Q: The target is a DUF5615 family PIN-like protein from Hymenobacter: MPEFLIDANLPKRLRFWHNESCIFLPDDEWHDSLVWNYAHAHNLTIVTKDGDFEKLALGSGPPVVIILCVGRASRQEMWSILQHWWAAARDASRQPDCRLVRIFPDCIEVVESASLIF

The starting nanobody, numbered sequentially, is: QVQLVESGGGLVQAGGSLRLSCAASGSISSNDAMGWYRQAPGKQRELVAAILNAAFIFYADSVKGRFTISRDNAKNTVYLQMNSLKPGDTAVYYCNLIRLEGSDLLSYWGQGTQVTVSS

In silico complex, binder last:
């Protein structure tokens, strides 16, 4: 069963994404509301660099979002960052209370649904 | 390859009703997402309603309570019942099917059917 919905603006040719757990949005532009609701309906985690999905994850979820926070990184730089952090981000996204995972070049950051109750 | 053909559009007075149909050329799976989009002149195409799986139906806020989407997989058809129509509902309505083929999501679109709501 697929687990991750990969946005079209991310590199598709990463070996770890071409297992049975990842599905890919087409190069054609999908409206953000379709992507969000499709991921919700199919229990998929959205993987993107689009900040609009970050805001959606913080205000309303599911789905969980994994977002690359890499600024103007080249596609090669994005490949390197993802090769380094994907396994950690994937594992964090599977935790029951996870709402959002941010991937930076040098770390990841996890936001949980219960993080504001302290 | 799936082909989609919309029907049921036309001219209707405000407050009236129309039922759109979209017939698919092949079998529809319960895993296929199907929906209706519309595009008015000079505006972007917008999602109106979609059945995203057996348990999940989406409606745009502008049509909630007035439009009802349904599908009949045995007939390979999705419907949009449009009630209490307003001039602002005037647009070309497109049927859409989203299917997972391998690891790629693909969109299939119909040719569109015109809905015109007169005041």
């Amino acid at each position: 069963m697929p687990e991750f919905l990969i946005d079209a603006n991310l590199p598709k040719r990463l070996r770890f994404w071409h297992n049975e757990s990842c599905i890919f949005l087409p190069d054609d532009e999908w409206h953000d509301s379709l992507v969000w609701n499709y991921a919700h309906a199919h229990n998929l985690t959205i993987v993107t660099k689009d900040g609009d999905f970050e805001k959606l994850a913080l205000g309303s979820g599911p789905p969980v979002v994994i977002i690359l926070c890499v600024g103007r990184a080249s596609r090669q730089e994005m490949w390197s960052i993802l090769q380094h952090w994907w396994a950690a981000a994937r594992d964090a996204s599977r935790q029951p209370d996870c709402r959002l995972v941010r991937i930076f070049p040098d770390c990841i950051e996890v936001v949980e649904s219960a993080s504001l109750i302290f | 390859q799936v082909q989609l053909v919309e029907s049921g559009g036309g001219l209707v007075q405000a407050g009236g009703s129309l039922r759109l149909s979209c017939a698919a050329s092949g079998s529809i799976s319960s895993n296929d997402a199907m929906g209706w989009y519309r595009q008015a002149p000079g505006k972007q195409r917008e999602l109106v309603a979609a059945i995203l799986n057996a348990a999940f139906i989406f409606y745009a806020d502008s049509v909630k309570g007035r439009f009802t989407i349904s599908r009949d997989n045995a007939k390979n058809t999705v419907y949009l019942q449009m009630n209490s129509l307003k001039p602002g509902d005037t647009a070309v309505y497109y049927c859409n099917l989203i299917r997972l083929e391998g690891s790629d999501l693909l969109s299939y679109w119909g040719q569109g059917t015109q809905v015109t709501v007169s005041s």

A: Nothing here is measured in a lab; every structure and effect is a computed prediction.

Q: Is there any binding benefit from I98F/S107Y?

A: None; it's a large predicted liability. In the binder's CDR3, Ile98 packs against target Trp30 and Leu34, and Ser107 hydrogen-bonds to Trp30. The variant has no reliable pose, perhaps because two aromatic rings crowd this patch.

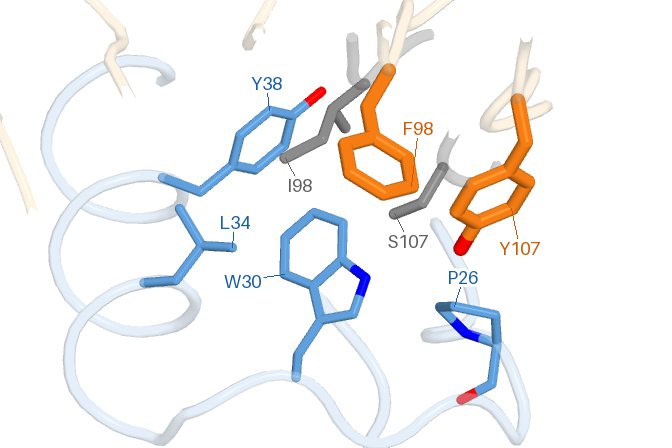
I98F/S107Y near target Trp30 and Leu34, with old side chains gray, new ones orange and target residues blue. Dashes in these pictures mark polar contacts in a single prediction; the description keeps to bonds found in a majority of the models.

Q: Does S103W/D104W favour or disfavour binding?

A: Neither, by prediction, so the template stays. In CDR3, Trp103 keeps serine's packing and backbone hydrogen bond with target Phe24. Where Asp104 only grazes target Lys12 and Phe24, Trp104 rests on both, plus Leu25 and Pro26, without evident reward.

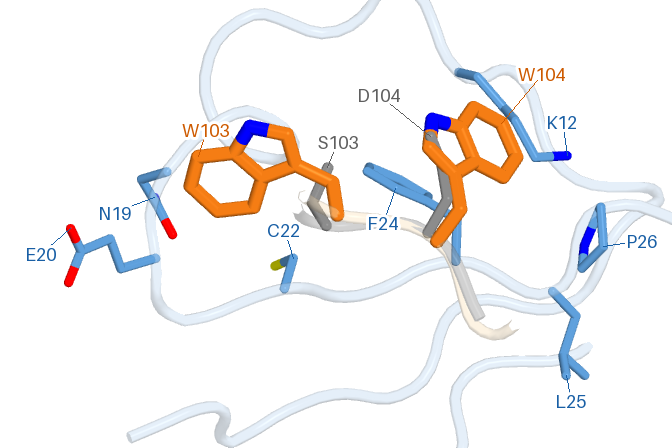
S103W/D104W beside target Lys12, Phe24, Leu25 and Pro26.

Q: I'm tempted to drop S103Q. Would I miss a better binder?

A: Yes, it's predicted to bind better and becomes the template. Gln103 keeps the Phe24 contacts and adds hydrogen bonds to target His18 and the backbone of Trp17 and Cys22. Its longer polar side chain apparently reaches partners that serine cannot.

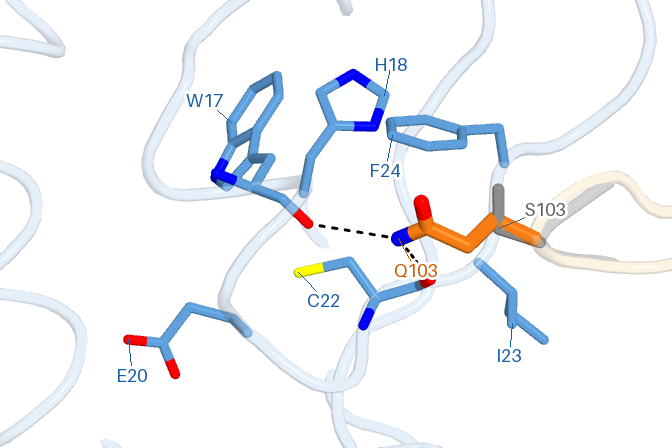
S103Q with target Trp17, His18, Cys22 and Phe24.

Q: Would L52M/L105F hurt the binder's grip?

A: Yes, predicted binding weakens sharply. In CDR2, Leu52 contacts Asn37, Ala41 and His42 on the target helix; Met52 trades these for Tyr38, and binder Asn53 loses its hydrogen bond to Ala41's backbone. In CDR3, Phe105 keeps leucine's packing on target Ile23, Trp30 and Tyr38 and adds Phe24, Leu25 and Pro26. Either mutation could be responsible.

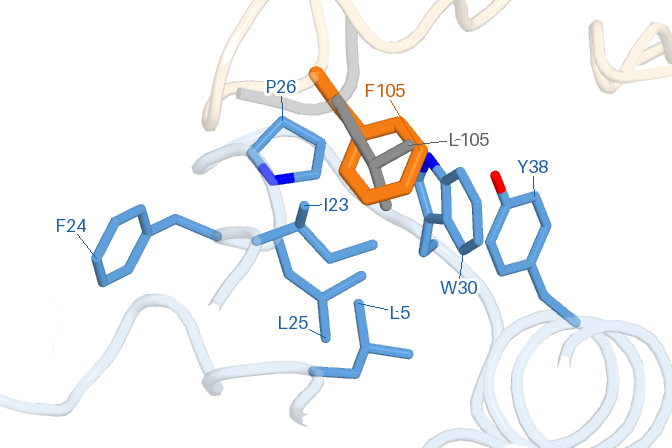
L105F among target Ile23, Phe24, Leu25, Pro26, Trp30 and Tyr38.

Q: Does F56Q hold onto the target as well as before?

A: Yes, about as well in the prediction, and the template is unchanged. Phe56 in CDR2 lies against target His40 and Ala41, while Gln56 keeps only Ala41. The ring seems dispensable.

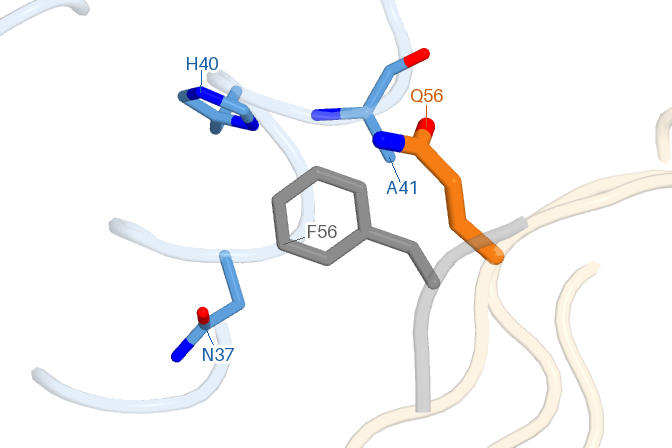
F56Q near target Asn37, His40 and Ala41.

Q: How does L105W compare with the template?

A: It probably underperforms badly, with no dependable pose. Leu105 nestles among target Ile23, Trp30 and Tyr38 while its backbone hydrogen-bonds to Phe24. Tryptophan is likely too large for that hydrophobic site.

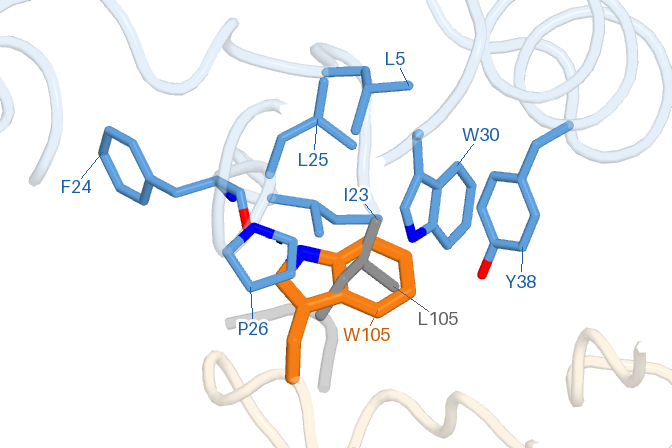
L105W among target Ile23, Phe24, Trp30 and Tyr38.

Q: Any benefit from D104P/L105R?

A: None; predicted binding falls steeply and no convincing pose emerges. Asp104 has little contact to lose, but proline could distort the backbone beside target Phe24, and arginine brings charge to Leu105's hydrophobic site. Their effects can't be separated.

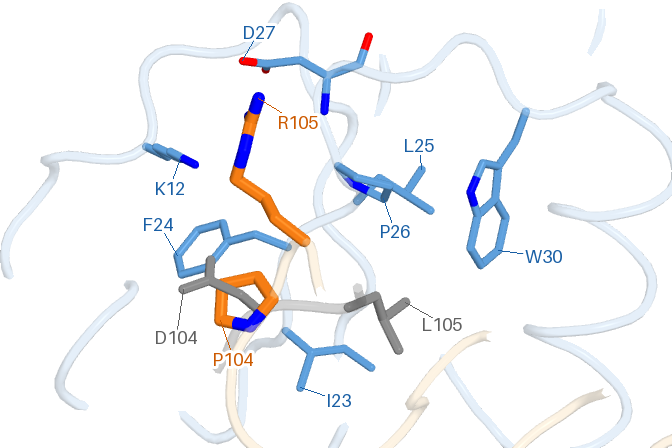
D104P/L105R laid onto the template's pose, near target Lys12, Phe24 and Trp30.

Q: Which way does A33D/S107D push binding?

A: It favours predicted binding, and both mutations join the template. In CDR1, Ala33 packs on target Tyr38, whereas Asp33 hydrogen-bonds to His42, which loses its bond to binder Leu52's backbone. Ser107 only brushes target Trp30 in the outgoing template; Asp107 hydrogen-bonds to it, despite the like charge of target Asp28 nearby. Either new bond may help.

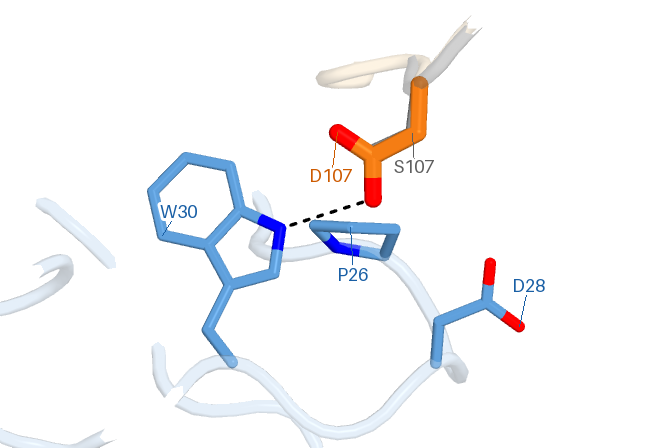
S107D near target Pro26, Asp28 and Trp30.

Q: Would skipping F56P mean missing a better binder?

A: No, skip it; predicted binding declines greatly. Phe56 now touches target Asn37, His40 and Ala41, but proline makes no lasting contact, and binder Asn53 loses Ala41 and His42. Since glutamine is tolerated here, proline probably bends CDR2 out of shape.

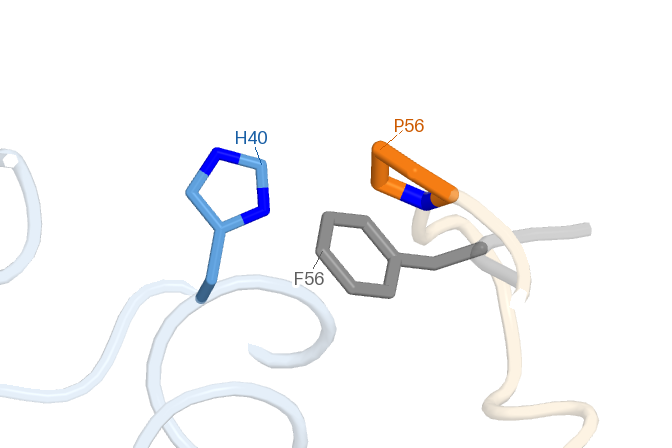
F56P near target His40, with the old binder laid onto the new pose.

Q: Would F58N loosen the grip?

A: Yes, it's predicted to weaken binding. Phe58 in CDR2 packs on target Asn37. Asn58 keeps that contact and adds a hydrogen bond, but the binder's framework Leu47 loses target Leu34. The ring's bulk may be worth more than the bond.

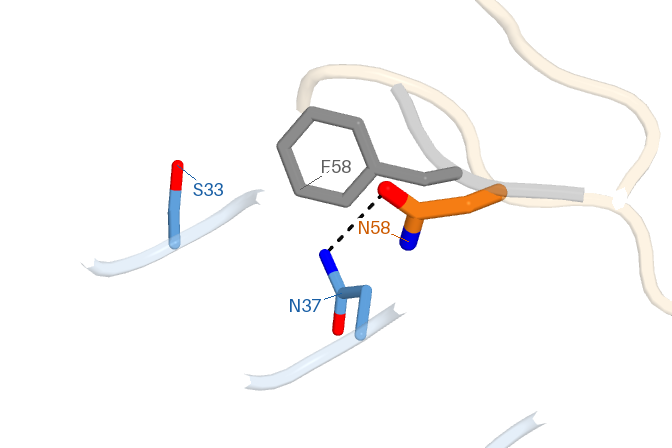
F58N beside target Ser33 and Asn37.

Q: Does L52S hold on as well as the template?

A: No, less well in the prediction. Leu52 packs on target Asn37 and Ala41, whereas serine scarcely reaches Ala41 and His42, and binder Asn53 loses its hold on both. Serine seems too small to seat CDR2 on the helix.

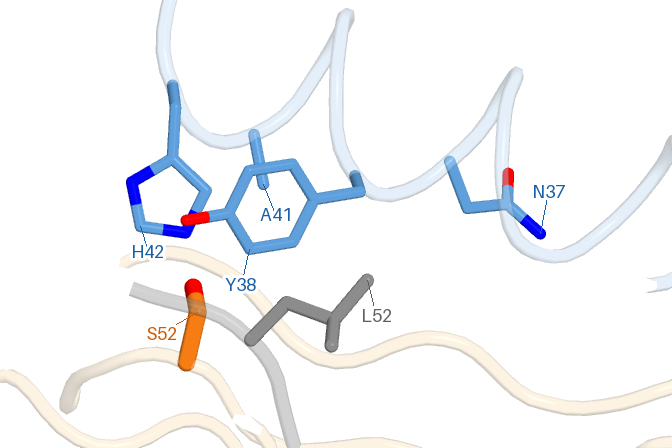
L52S with target Asn37, Tyr38, Ala41 and His42.

Q: How do you rate N53D/L105R against the template?

A: It probably falls far short, and no trustworthy pose appears. Asn53 can donate a hydrogen bond to the target's Ala41 backbone, which a charged aspartate side chain cannot. Arginine again replaces the well-packed Leu105, so Asp53's share is unknown.

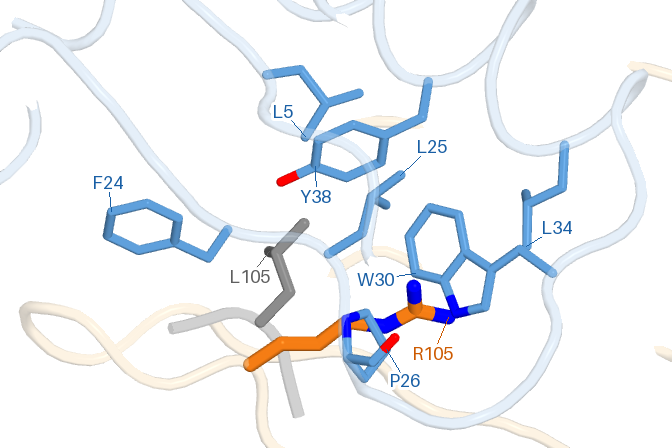
L105R laid onto the template's pose, near target Leu25, Trp30 and Tyr38.

Q: Does F56H/R99E bring any benefit?

A: Yes, a predicted benefit, making this the template. His56 keeps phenylalanine's contacts with target Asn37, His40 and Ala41, and CDR3 position 99 has no stable contact as arginine or glutamate. Binder Leu52 shifts from target Ala41 to Leu34, and Phe58 gains target Ser33. The contacts don't reveal which mutation helps.

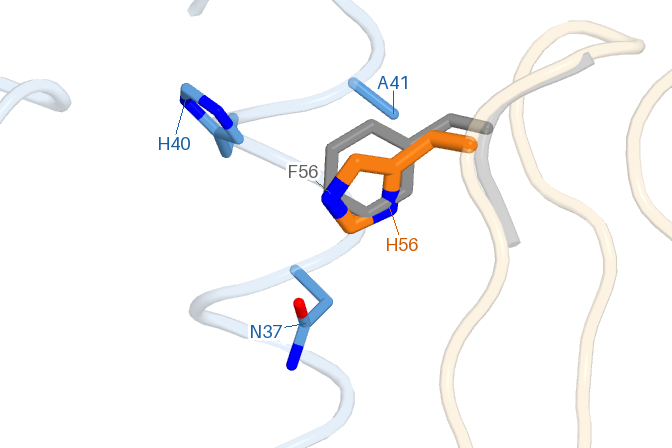
F56H against target Asn37, His40 and Ala41.

Q: Is L52F favourable or unfavourable?

A: Strongly unfavourable for predicted binding. Leu52 now sits on target Leu34, Asn37 and Tyr38. Phe52 touches Asn37 and Ala41 instead, and binder Asn53 loses its bond to Ala41. With serine also worse, leucine's size and shape appear to matter.

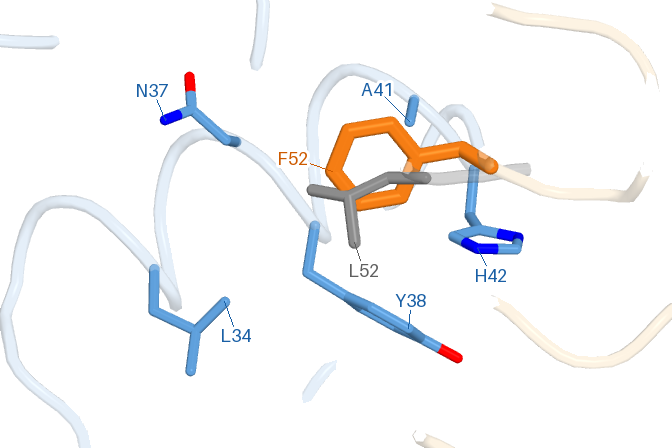
L52F among target Leu34, Asn37, Tyr38, Ala41 and His42.

Q: If I leave out D33S, do I lose a better binder?

A: No, predicted binding drops markedly. Asp33 packs on target Tyr38 and His42 and hydrogen-bonds to the latter; the shorter serine hardly meets either. This suggests Asp33 matters in its own right.

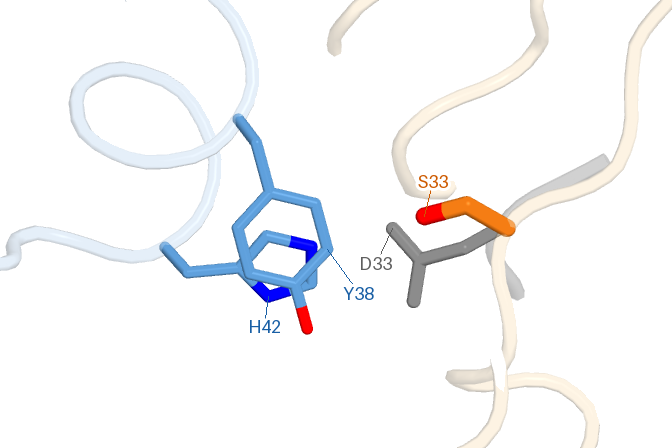
D33S beside target Tyr38 and His42.

Q: Would N53Y/L105D harm binding?

A: Yes, severely in the prediction, with no credible pose. Tyrosine may not fit where Asn53 meets target Ala41 and His42, and aspartate puts a charge in Leu105's hydrophobic site. Either might suffice.

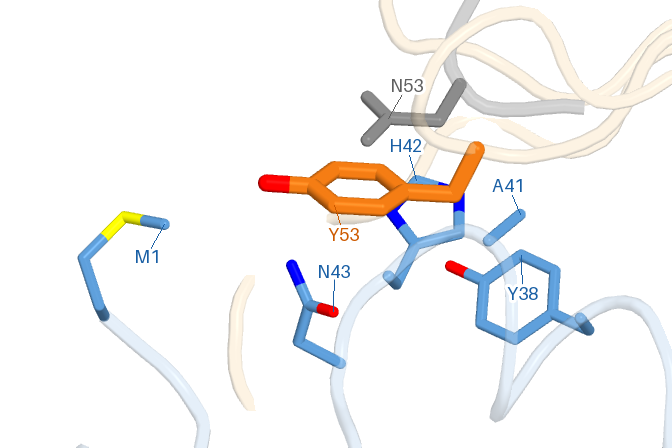
N53Y laid onto the template's pose, near target Tyr38, Ala41 and His42.

Q: Does L100Y/D104E keep the same hold?

A: No, it's predicted to hold less well. In CDR3, Tyr100 keeps leucine's contact with target Ile23 and adds Pro2, while Glu104, like aspartate, only skims the target. These contacts don't explain the decline.

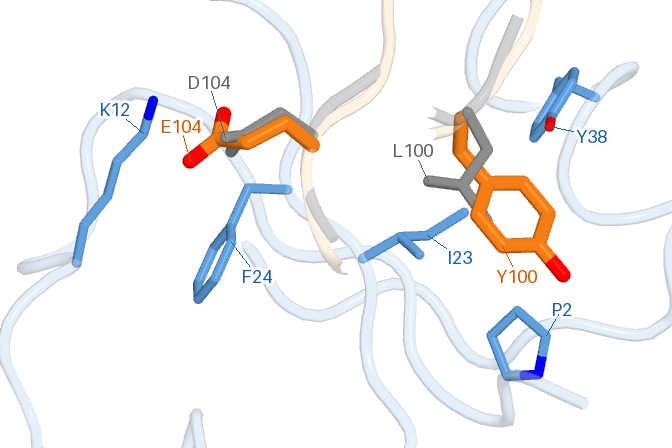
L100Y/D104E near target Pro2, Lys12, Ile23 and Phe24.

Q: Where does Q103R stand against the template?

A: It probably matches it, so Gln103 stays. Glutamine now hydrogen-bonds to the target backbone at Trp17, Asn19 and Cys22; arginine does so at Trp17, His18 and Glu20. Both keep the Phe24 contacts, so either long hydrogen-bond donor seems suitable.

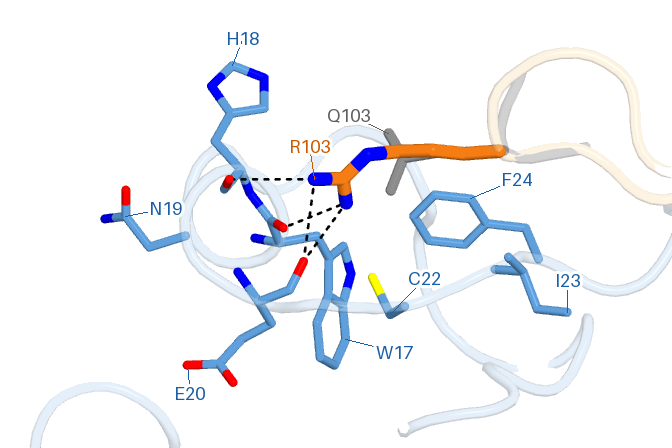
Q103R with the target stretch from Trp17 to Phe24.

Q: Which design is best overall?

A: The one carrying A33D/F56H/R99E/S103Q/S107D, predicted to bind far better than the start: QVQLVESGGGLVQAGGSLRLSCAASGSISSNDDMGWYRQAPGKQRELVAAILNAAHIFYADSVKGRFTISRDNAKNTVYLQMNSLKPGDTAVYYCNLIELEGQDLLDYWGQGTQVTVSS

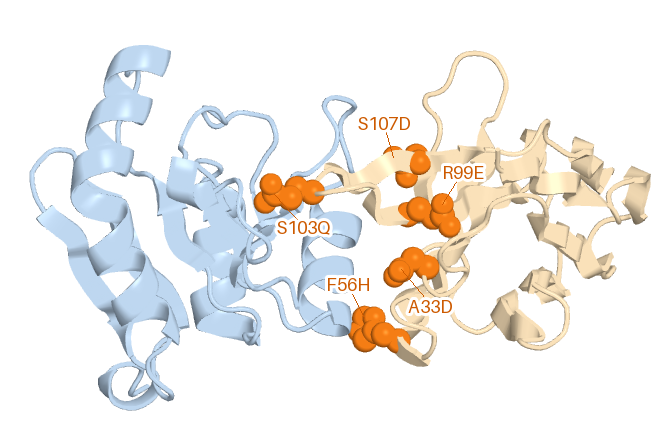
The final complex, target pale blue and binder pale orange, with side chains that differ from the start as orange spheres.

Q: What does this target want from a binder?

A: The predictions favour a CDR3 whose backbone hydrogen-bonds to target Phe24 through positions 103 and 105. Position 103 does best with a long donor, glutamine or arginine, and 105 with leucine against target Ile23, Leu25, Trp30 and Tyr38. Binder Ile98, Leu100 and Asp107 complete this patch, though they are never varied alone.

Along the target helix, they favour binder Asp33 bonded to His42, a medium-sized hydrophobic Leu52, Asn53 bonded to Ala41's backbone, and an aromatic Phe58 on Asn37. Position 56 accepts phenylalanine, glutamine or histidine.

They argue against proline at 56, serine at 33, serine or phenylalanine at 52, asparagine at 58 and tryptophan at 105. Charged residues at 105 and aromatics at 98 and 107 also fare badly, though only as parts of double mutations. Extra contacts alone don't guarantee better predicted binding.